User: What is the target here, and where does the nanobody sit on it? These are the two chains I have.
Target sequence: MEILSEEVLKRLELAEICKIRKALNKFIARLRREFRKYQCNKVDEKYYKKHLWYSTVVDQHINHKLRHSA
Starting nanobody sequence: QVQLQESGGGLVQPGGSLRLSCAASGSTISGLLMGWYRQDPGKGRELVALINPDGFTIYAGSVKGRFTISRDNAKNTVYLEMSSLKPEDTAVYYCNAIRFSLVDDDEEFWGQGTQVTVSS

A model of the two together, with the target as the first chain:
């Protein structure tokens, strides 16, 4: 799944970034199933771990936008 | 540059418990993906548990329900609480940290390991 830059995340509307977060959650679930089946290079462990981390970045931007919406 | 030091390993009987600690220095662990890995003699290193910066955890199936990973960012330390230990849990346990970035190269750090031996 594409990992978006900080600048892109900052410019997205809340509805758009929430859609990305939902898609990311499904993608992470698929990666987790493949990782459990193949604990090896076929599913890059670092790639899986980077997407786990990326979800926290996306959540931080969502929370920031929620705090700054009137 | 992050330095990781494991402690708390030792010899324990089957069914016993241990608590491993991973003290970090050189940088805060806030924002890092932390994990525990283990390695049997003559085998590759396998994932035991991960903890994300937001506290979300993932466990290997063989340890789920018996092991608990946790982080204490104030103490700059990650823990692995092991219970109901089995002989197959015998391994060197390594602490791992990854600093991911949206723009720069990711950085990975390893501890030196601590031996856990489960034997009657």

Expert: The target is a coil-containing protein, and the sequence may be one domain of it. The nanobody sits on a largely helical face that mixes greasy residues (the target's Leu52, Trp53 and Tyr54) with charged ones (its Lys46, Lys49 and Lys50). Residues are numbered sequentially along each chain, not by an antibody scheme. Structures and effects alike are computed by a prediction model, and no experiment has confirmed them.

User: The first step is a single mutation in the binder's CDR2, Asp54 to Asn. What does it do?

Expert: Predicted binding is improved, so Asn54 enters the working design. Asp54 rests against the target's Thr56 but holds its negative charge close to the target's Asp59. Asn54 keeps the Thr56 contact and forms a hydrogen bond with Asp59. The likely reason is charge: Asn is about the same size as Asp but neutral, so a repulsion gives way to a bond.

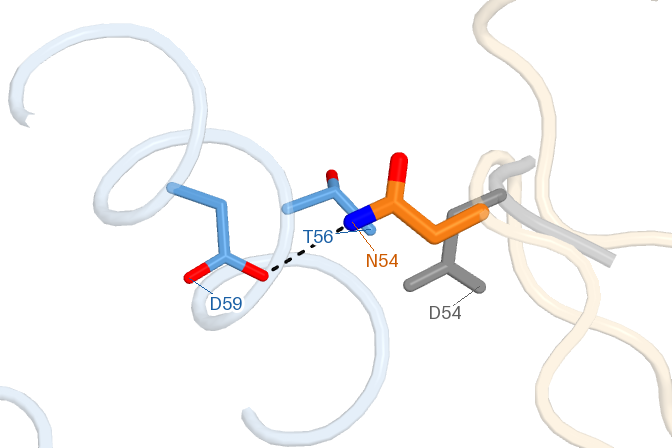
Asp54 to Asn, with the old side chain gray, the new one orange, and the target's Thr56 and Asp59 blue. In every panel, a dashed line is a polar contact in that particular model; the text follows the consensus of the predictions, so the two can differ.

User: The next step changes two more CDR2 residues together, Phe56 to Leu and Ile58 to Met. How does the pair fare?

Expert: The pair is favored by the calculation, and both mutations are carried forward. Phe56 touches the target's Leu52; Leu56 reaches both Ile28 and Leu52. Ile58 lies against the target's Arg32, while Met58 covers Leu31, Arg32 and Leu52. Greasy, flexible side chains probably suit this mostly greasy patch, but the step cannot say which of the two matters more.

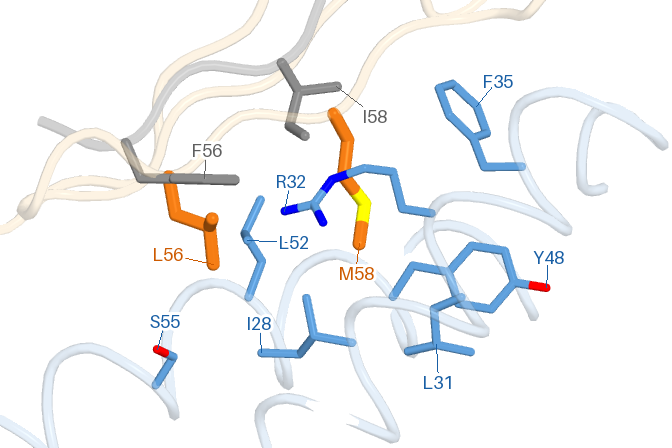
Phe56 to Leu and Ile58 to Met, near target residues Ile28, Leu31, Arg32 and Leu52.

User: Tyr59, at the end of CDR2, is mutated to Gln. Does losing the aromatic ring matter?

Expert: Predicted binding is unchanged, and the working design keeps Tyr59. Both Tyr59 and Gln59 only skim the target's Phe35 and Arg36. A residue this marginal to the interface probably has little to lose.

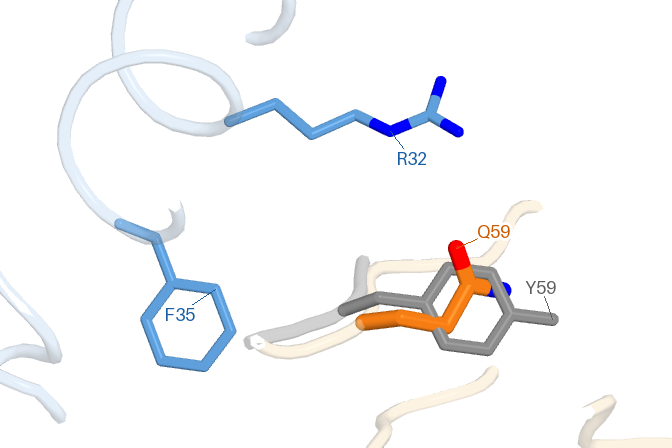
Tyr59 to Gln, beside the target's Arg32 and Phe35.

User: Now CDR1: Leu33 to Asn. What happens there?

Expert: This mutation is predicted to weaken binding severely, so Leu33 stays. In the working design, Leu33 lies against the target's Lys49 and Leu52. With Asn33 the model finds no trustworthy placement, so there are no new contacts to read. A plausible reason is polarity: Asn is a poor replacement for a greasy side chain resting on Leu52.

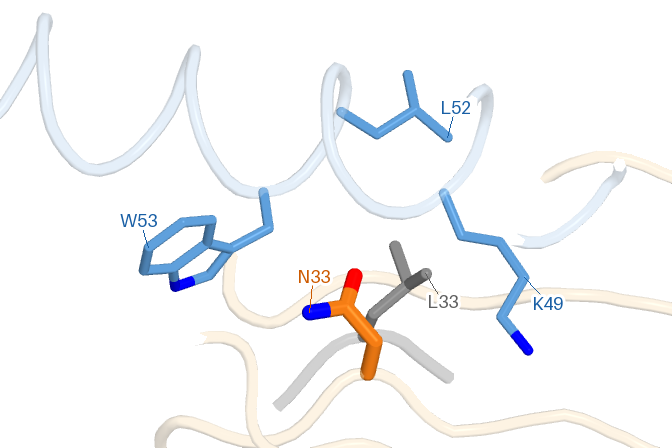
Leu33 to Asn, with the target's Lys49, Leu52 and Trp53.

User: Asn52 in CDR2 is mutated to Ala. Its side chain makes hydrogen bonds, so is it needed?

Expert: Apparently not: predicted binding is essentially unchanged, and the working design retains Asn52. The Asn52 side chain bonds to the backbone of the target's Leu52 and to Thr56, and also touches Leu52. Ala52 keeps only that last contact. Meanwhile the binder's Asn54 picks up a hydrogen bond to the target's Ser55 and a backbone one to Thr56, which may make up for the loss.

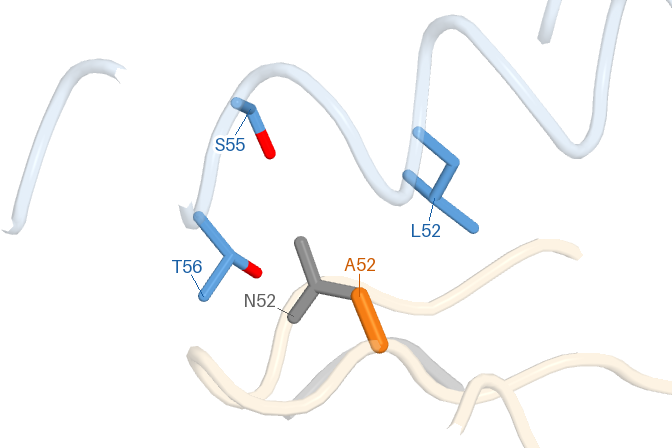
Asn52 to Ala, facing target residues Leu52, Ser55 and Thr56.

User: What about Phe100 to Ser, in the long CDR3 loop?

Expert: Predicted binding is reduced, and Phe100 remains. Phe100 spreads over the target's Lys46, Lys49, Lys50 and Trp53, whereas Ser100 touches only Trp53. The salt bridge between the binder's Asp106 and the target's Lys46 disappears as well. Ser is probably too small to cover the surface that the aromatic ring covers.

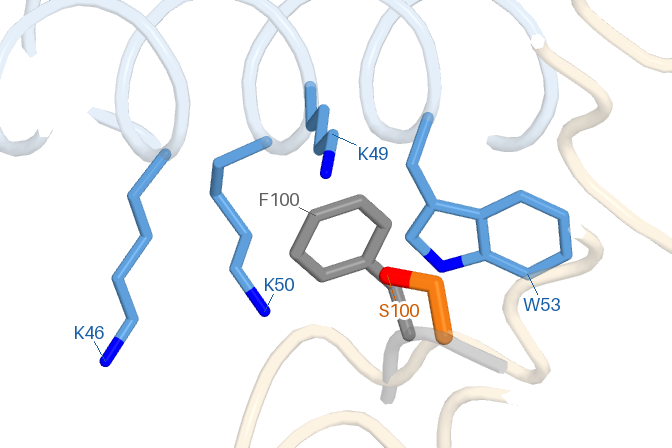
Phe100 to Ser, among the target's Lys46, Lys49, Lys50 and Trp53.

User: A four-part step follows: Leu50 to Ile and Thr57 to Asp in CDR2, with Ile98 to Val and Ser101 to Asp in CDR3. What is the combined effect?

Expert: Together they are predicted to impair binding, and none is kept. Ile50 holds the same target contacts as Leu50, Lys49 and Leu52. Asp57 keeps the backbone hydrogen bond to the target's Arg32 and adds a salt bridge to it. Val98 has less contact with Lys49 than Ile98 had, and position 101 loses its backbone hydrogen bond to Lys50. That lost bond may contribute, but four simultaneous changes leave the cause open. An added salt bridge, at least, does not rescue the set.

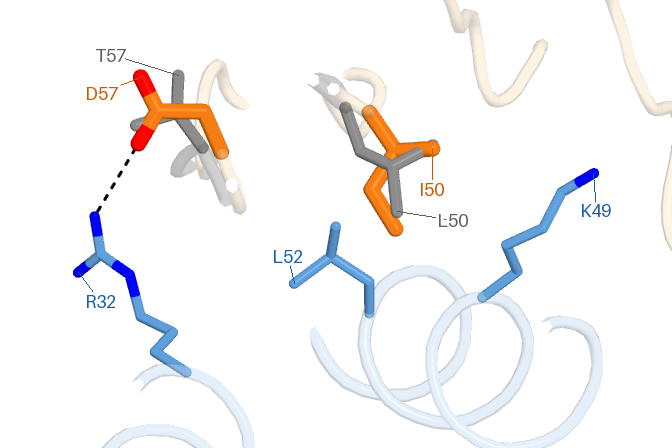
Leu50 to Ile and Thr57 to Asp, with the target's Arg32, Lys49 and Leu52.

User: The next step pairs Thr28 to Ser, in CDR1, with Asn52 to Ala. Any difference?

Expert: The calculation sees no real change, so the working design stands. Neither Thr28 nor Ser28 has a steady contact with the target. Ala52 again keeps only its contact with the target's Leu52, while Asn54 again gains its bonds to Ser55 and Thr56. The same compensation as before probably applies.

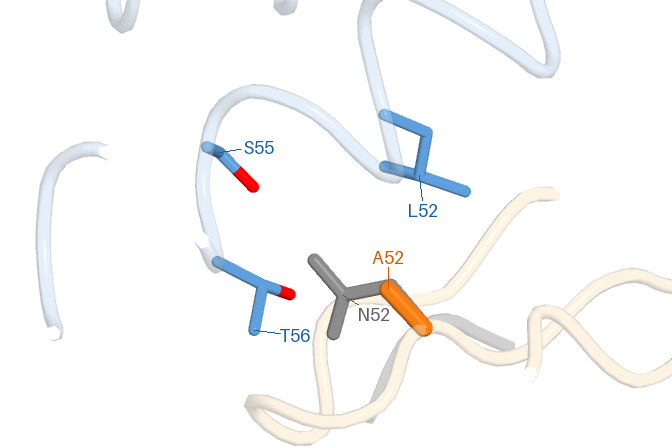
Asn52 to Ala in the paired step, near the target's Leu52, Ser55 and Thr56.

User: And Asn52 to Ala combined with Ile98 to Val?

Expert: Predicted binding again comes out level, and neither mutation is adopted. Ile98 rests on the target's Lys49; the shorter Val98 hardly reaches it. However, the binder's Asn96 now hydrogen-bonds to Lys49, which may offset the thinner contact, alongside the familiar gains at Asn54.

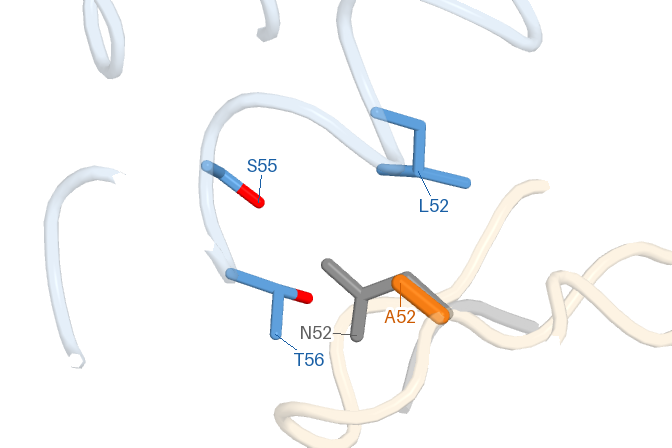
Asn52 to Ala in the step with Ile98 to Val, showing target residues Leu52, Ser55 and Thr56.

User: Ile98 to Val appears again, this time with its neighbor Arg99 to Val. Is that pair tolerated?

Expert: No, the pair is strongly disfavored by the calculation, and the working design does not change. Asn96 still gains its bond to the target's Lys49, but Phe100 loses contact with Lys46, and so does Asp106, whose salt bridge goes. Neither Arg99 nor Val99 touches the target steadily, so direct contacts do not explain the size of the drop. Since Val98 is tolerated alongside Ala52, suspicion falls on the loss of Arg99, though no step tests it alone.

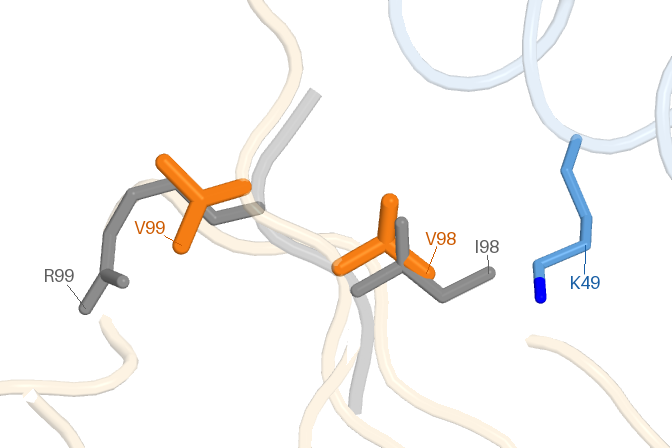
Ile98 to Val and Arg99 to Val, with the target's Lys49.

User: Next, Phe100 to Asp and Leu102 to Tyr, both in CDR3. Could a negative charge suit all those lysines?

Expert: The pair is predicted to weaken binding sharply, and both original residues stay. Phe100 covers the three target lysines and Trp53, and Leu102 touches the target's Glu6, Trp53 and Tyr54. The changed loop gets no dependable placement, so its new contacts are unknown. Charge attraction to the lysines probably does not repay the lost aromatic surface, though the change at 102 may share the blame.

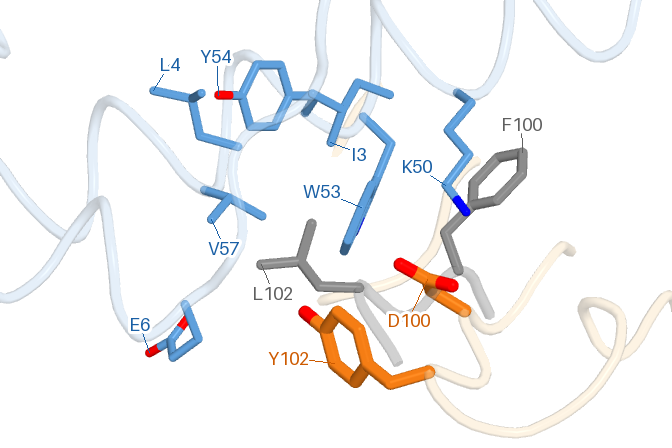
Phe100 to Asp and Leu102 to Tyr, laid onto the earlier pose near target residues Glu6, Lys50, Trp53 and Tyr54.

User: Then Thr57 to Phe in CDR2, together with Phe100 to Asn in CDR3?

Expert: Predicted binding is heavily reduced, and the working design is kept. Position 57 holds its backbone hydrogen bond to the target's Arg32 with either residue. Asn100 touches only Trp53, losing all three lysines, and the Asp106 salt bridge to Lys46 goes too. The missing aromatic surface at 100 is a likely contributor, as with Ser100, but Phe57 cannot be cleared.

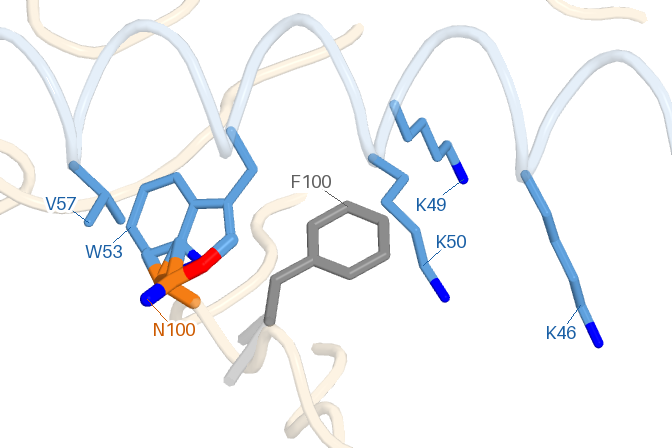
Phe100 to Asn, among the target's Lys46, Lys49, Lys50 and Trp53.

User: Here is another set of four: Thr28 to Ser, Asn52 to Ala, Ile98 to Val, and Asp104 to Gly in CDR3. Where does it land?

Expert: The set is predicted to improve binding, and all four mutations join the working design. Ala52 keeps its contact with the target's Leu52, Asn54 gains bonds to Ser55 and Thr56, and Asn96 bonds to Lys49 as Val98 draws back. Those shifts also appear in steps that leave predicted binding level. Asp104 to Gly is the new ingredient, yet neither residue has a steady target contact. The contacts therefore don't explain the gain, and it belongs to the set.

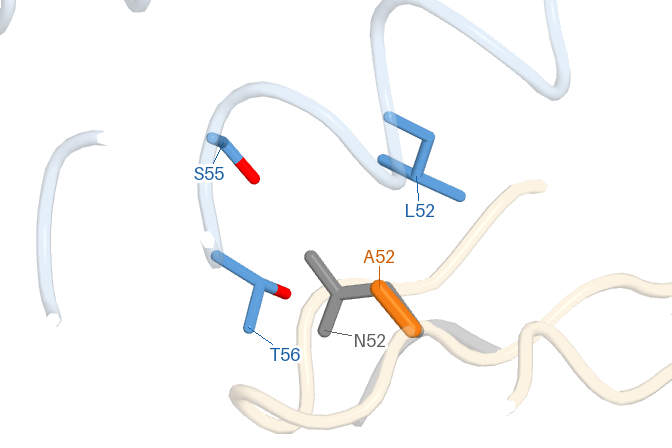
Asn52 to Ala within the four-part step, beside the target's Leu52, Ser55 and Thr56.

User: From there, Thr57 to Ile, Tyr59 to Arg, Phe100 to Val and Ser101 to Thr are made at once. What is the result?

Expert: Predicted binding falls steeply, and all four are dropped. The working design has Phe100 on the target's lysines and Trp53, plus backbone hydrogen bonds from Thr57 to Arg32 and from Ser101 to Lys50. The model cannot place the new version reliably. Val100 is greasy but smaller than Phe and not aromatic, which may be part of the problem; the other three cannot be separated from it.

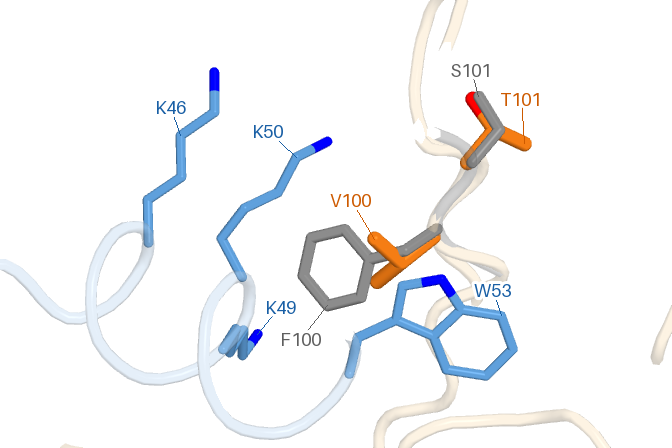
Phe100 to Val and Ser101 to Thr, with the target's Lys46, Lys49, Lys50 and Trp53.

User: What of Leu50 to Ile, Pro53 to Leu, Asn96 to Ile and Ser101 to Glu?

Expert: This group is strongly disfavored, and the working design is untouched. Before the change, Leu50 touches the target's Lys49 and Leu52, Pro53 lies on Trp53 and Thr56, Asn96 bonds to Lys49, and Ser101 bonds to Lys50 through its backbone. Afterward no pose can be trusted. Ile96 has no polar side chain to bond Lys49, a possible factor among four.

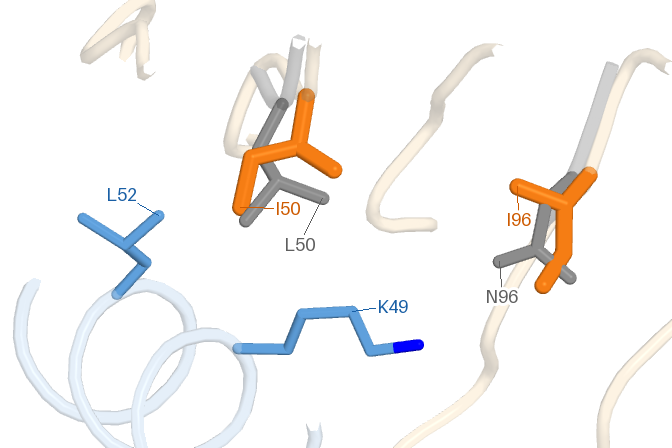
Leu50 to Ile and Asn96 to Ile, near the target's Lys49 and Leu52.

User: Ser101 is now mutated by itself, to Gln. Does that longer side chain get in the way?

Expert: It seems not: predicted binding is unchanged, and Ser101 stays. The backbone hydrogen bond to the target's Lys50 survives, and the neighboring Leu102 also touches Ser5 and Val57. Because the key contact comes from the backbone, the side chain probably has some freedom.

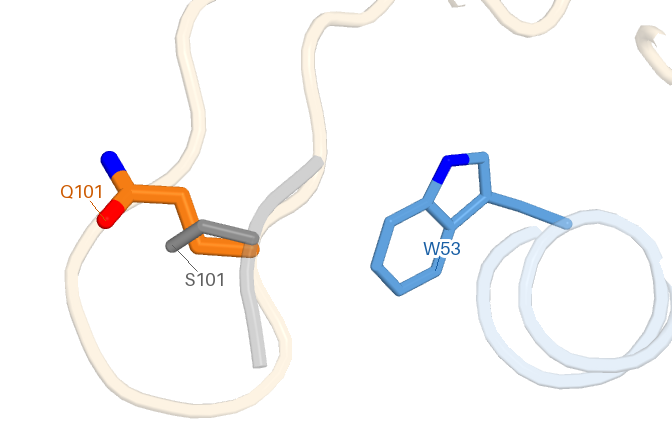
Ser101 to Gln, with the target's Trp53.

User: The next group is Leu50 to Ile, Tyr59 to Leu, Asn96 to Arg and Asp106 to Gln. How does it do?

Expert: It is predicted to impair binding badly, so nothing is carried forward. Asn96 hydrogen-bonds to the target's Lys49, and Asp106 forms a salt bridge with Lys46. The new group has no reliable pose. Charge offers a likely reason: Arg96 brings a positive charge toward Lys49, and Gln106 removes the negative one that pairs with Lys46. The individual shares remain unknown.

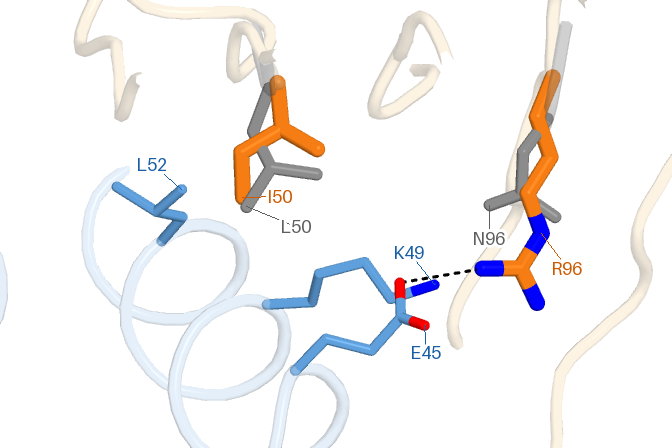
Leu50 to Ile and Asn96 to Arg, with the target's Glu45, Lys49 and Leu52.

User: And Leu33 to Arg, Ala52 to Pro, Met58 to Tyr and Val98 to Asp?

Expert: Predicted binding is greatly reduced, and the working design stays as it is. Leu33 lies on the target's Lys49, Leu52 and Trp53; Ala52 touches Leu52; Met58 covers Leu31, Arg32, Phe35 and Leu52. The replacements have no dependable placement. Putting a charged Arg where Leu33 meets greasy residues may well hurt, but the group does not isolate it.

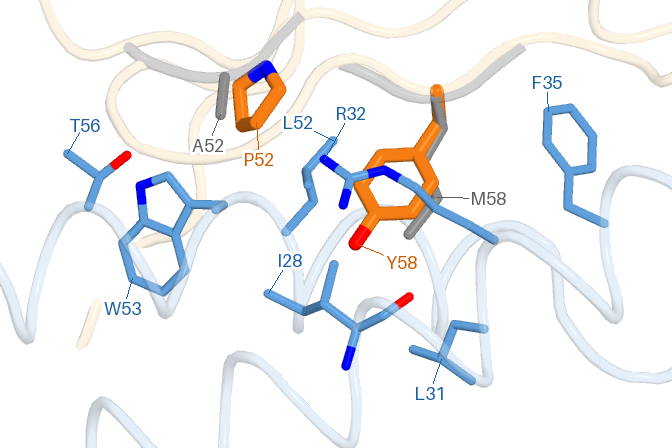
Ala52 to Pro and Met58 to Tyr, laid onto the earlier pose near target residues Leu31, Arg32, Phe35 and Leu52.

User: So which design ends up best, and what does this target want from a binder?

Expert: The best is the working design from the step that added Ser28, Ala52, Val98 and Gly104, on top of Asn54, Leu56 and Met58. Its predicted binding is far better than the starting design's.
Final nanobody sequence: QVQLQESGGGLVQPGGSLRLSCAASGSSISGLLMGWYRQDPGKGRELVALIAPNGLTMYAGSVKGRFTISRDNAKNTVYLEMSSLKPEDTAVYYCNAVRFSLVGDDEEFWGQGTQVTVSS

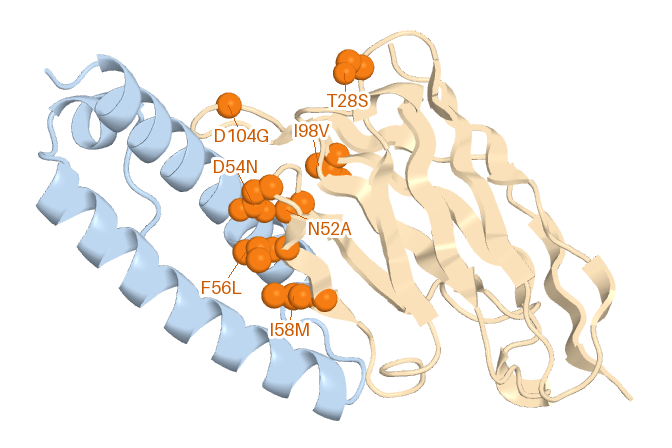
The whole final complex, target pale blue and binder pale orange, with side chains that differ from the start as orange spheres.

The predictions favor a greasy center ringed by matched polar contacts. At 33 they favor Leu over the target's Leu52 and Trp53; Asn alone is costly there. At 100 they favor the broad aromatic face of Phe over the lysines and Trp53. Ser alone weakens the prediction, and Asp, Asn and Val appear only in groups that do worse. Leu56 and Met58 are favored as a pair.

Around that center, charge needs care. Neutral Asn54 is preferred to Asp beside the target's Asp59, while Asp106 suits Lys46 and Asn96 suits Lys49, though those last two are tested only within groups.

Some positions are forgiving: 52 accepts Ala, 59 accepts Gln, and 101 accepts Gln while its backbone holds Lys50. What to avoid is polar or charged residues at 33 and a shrunken side chain at 100. Changing Arg99 also looks risky, although the contacts don't show why.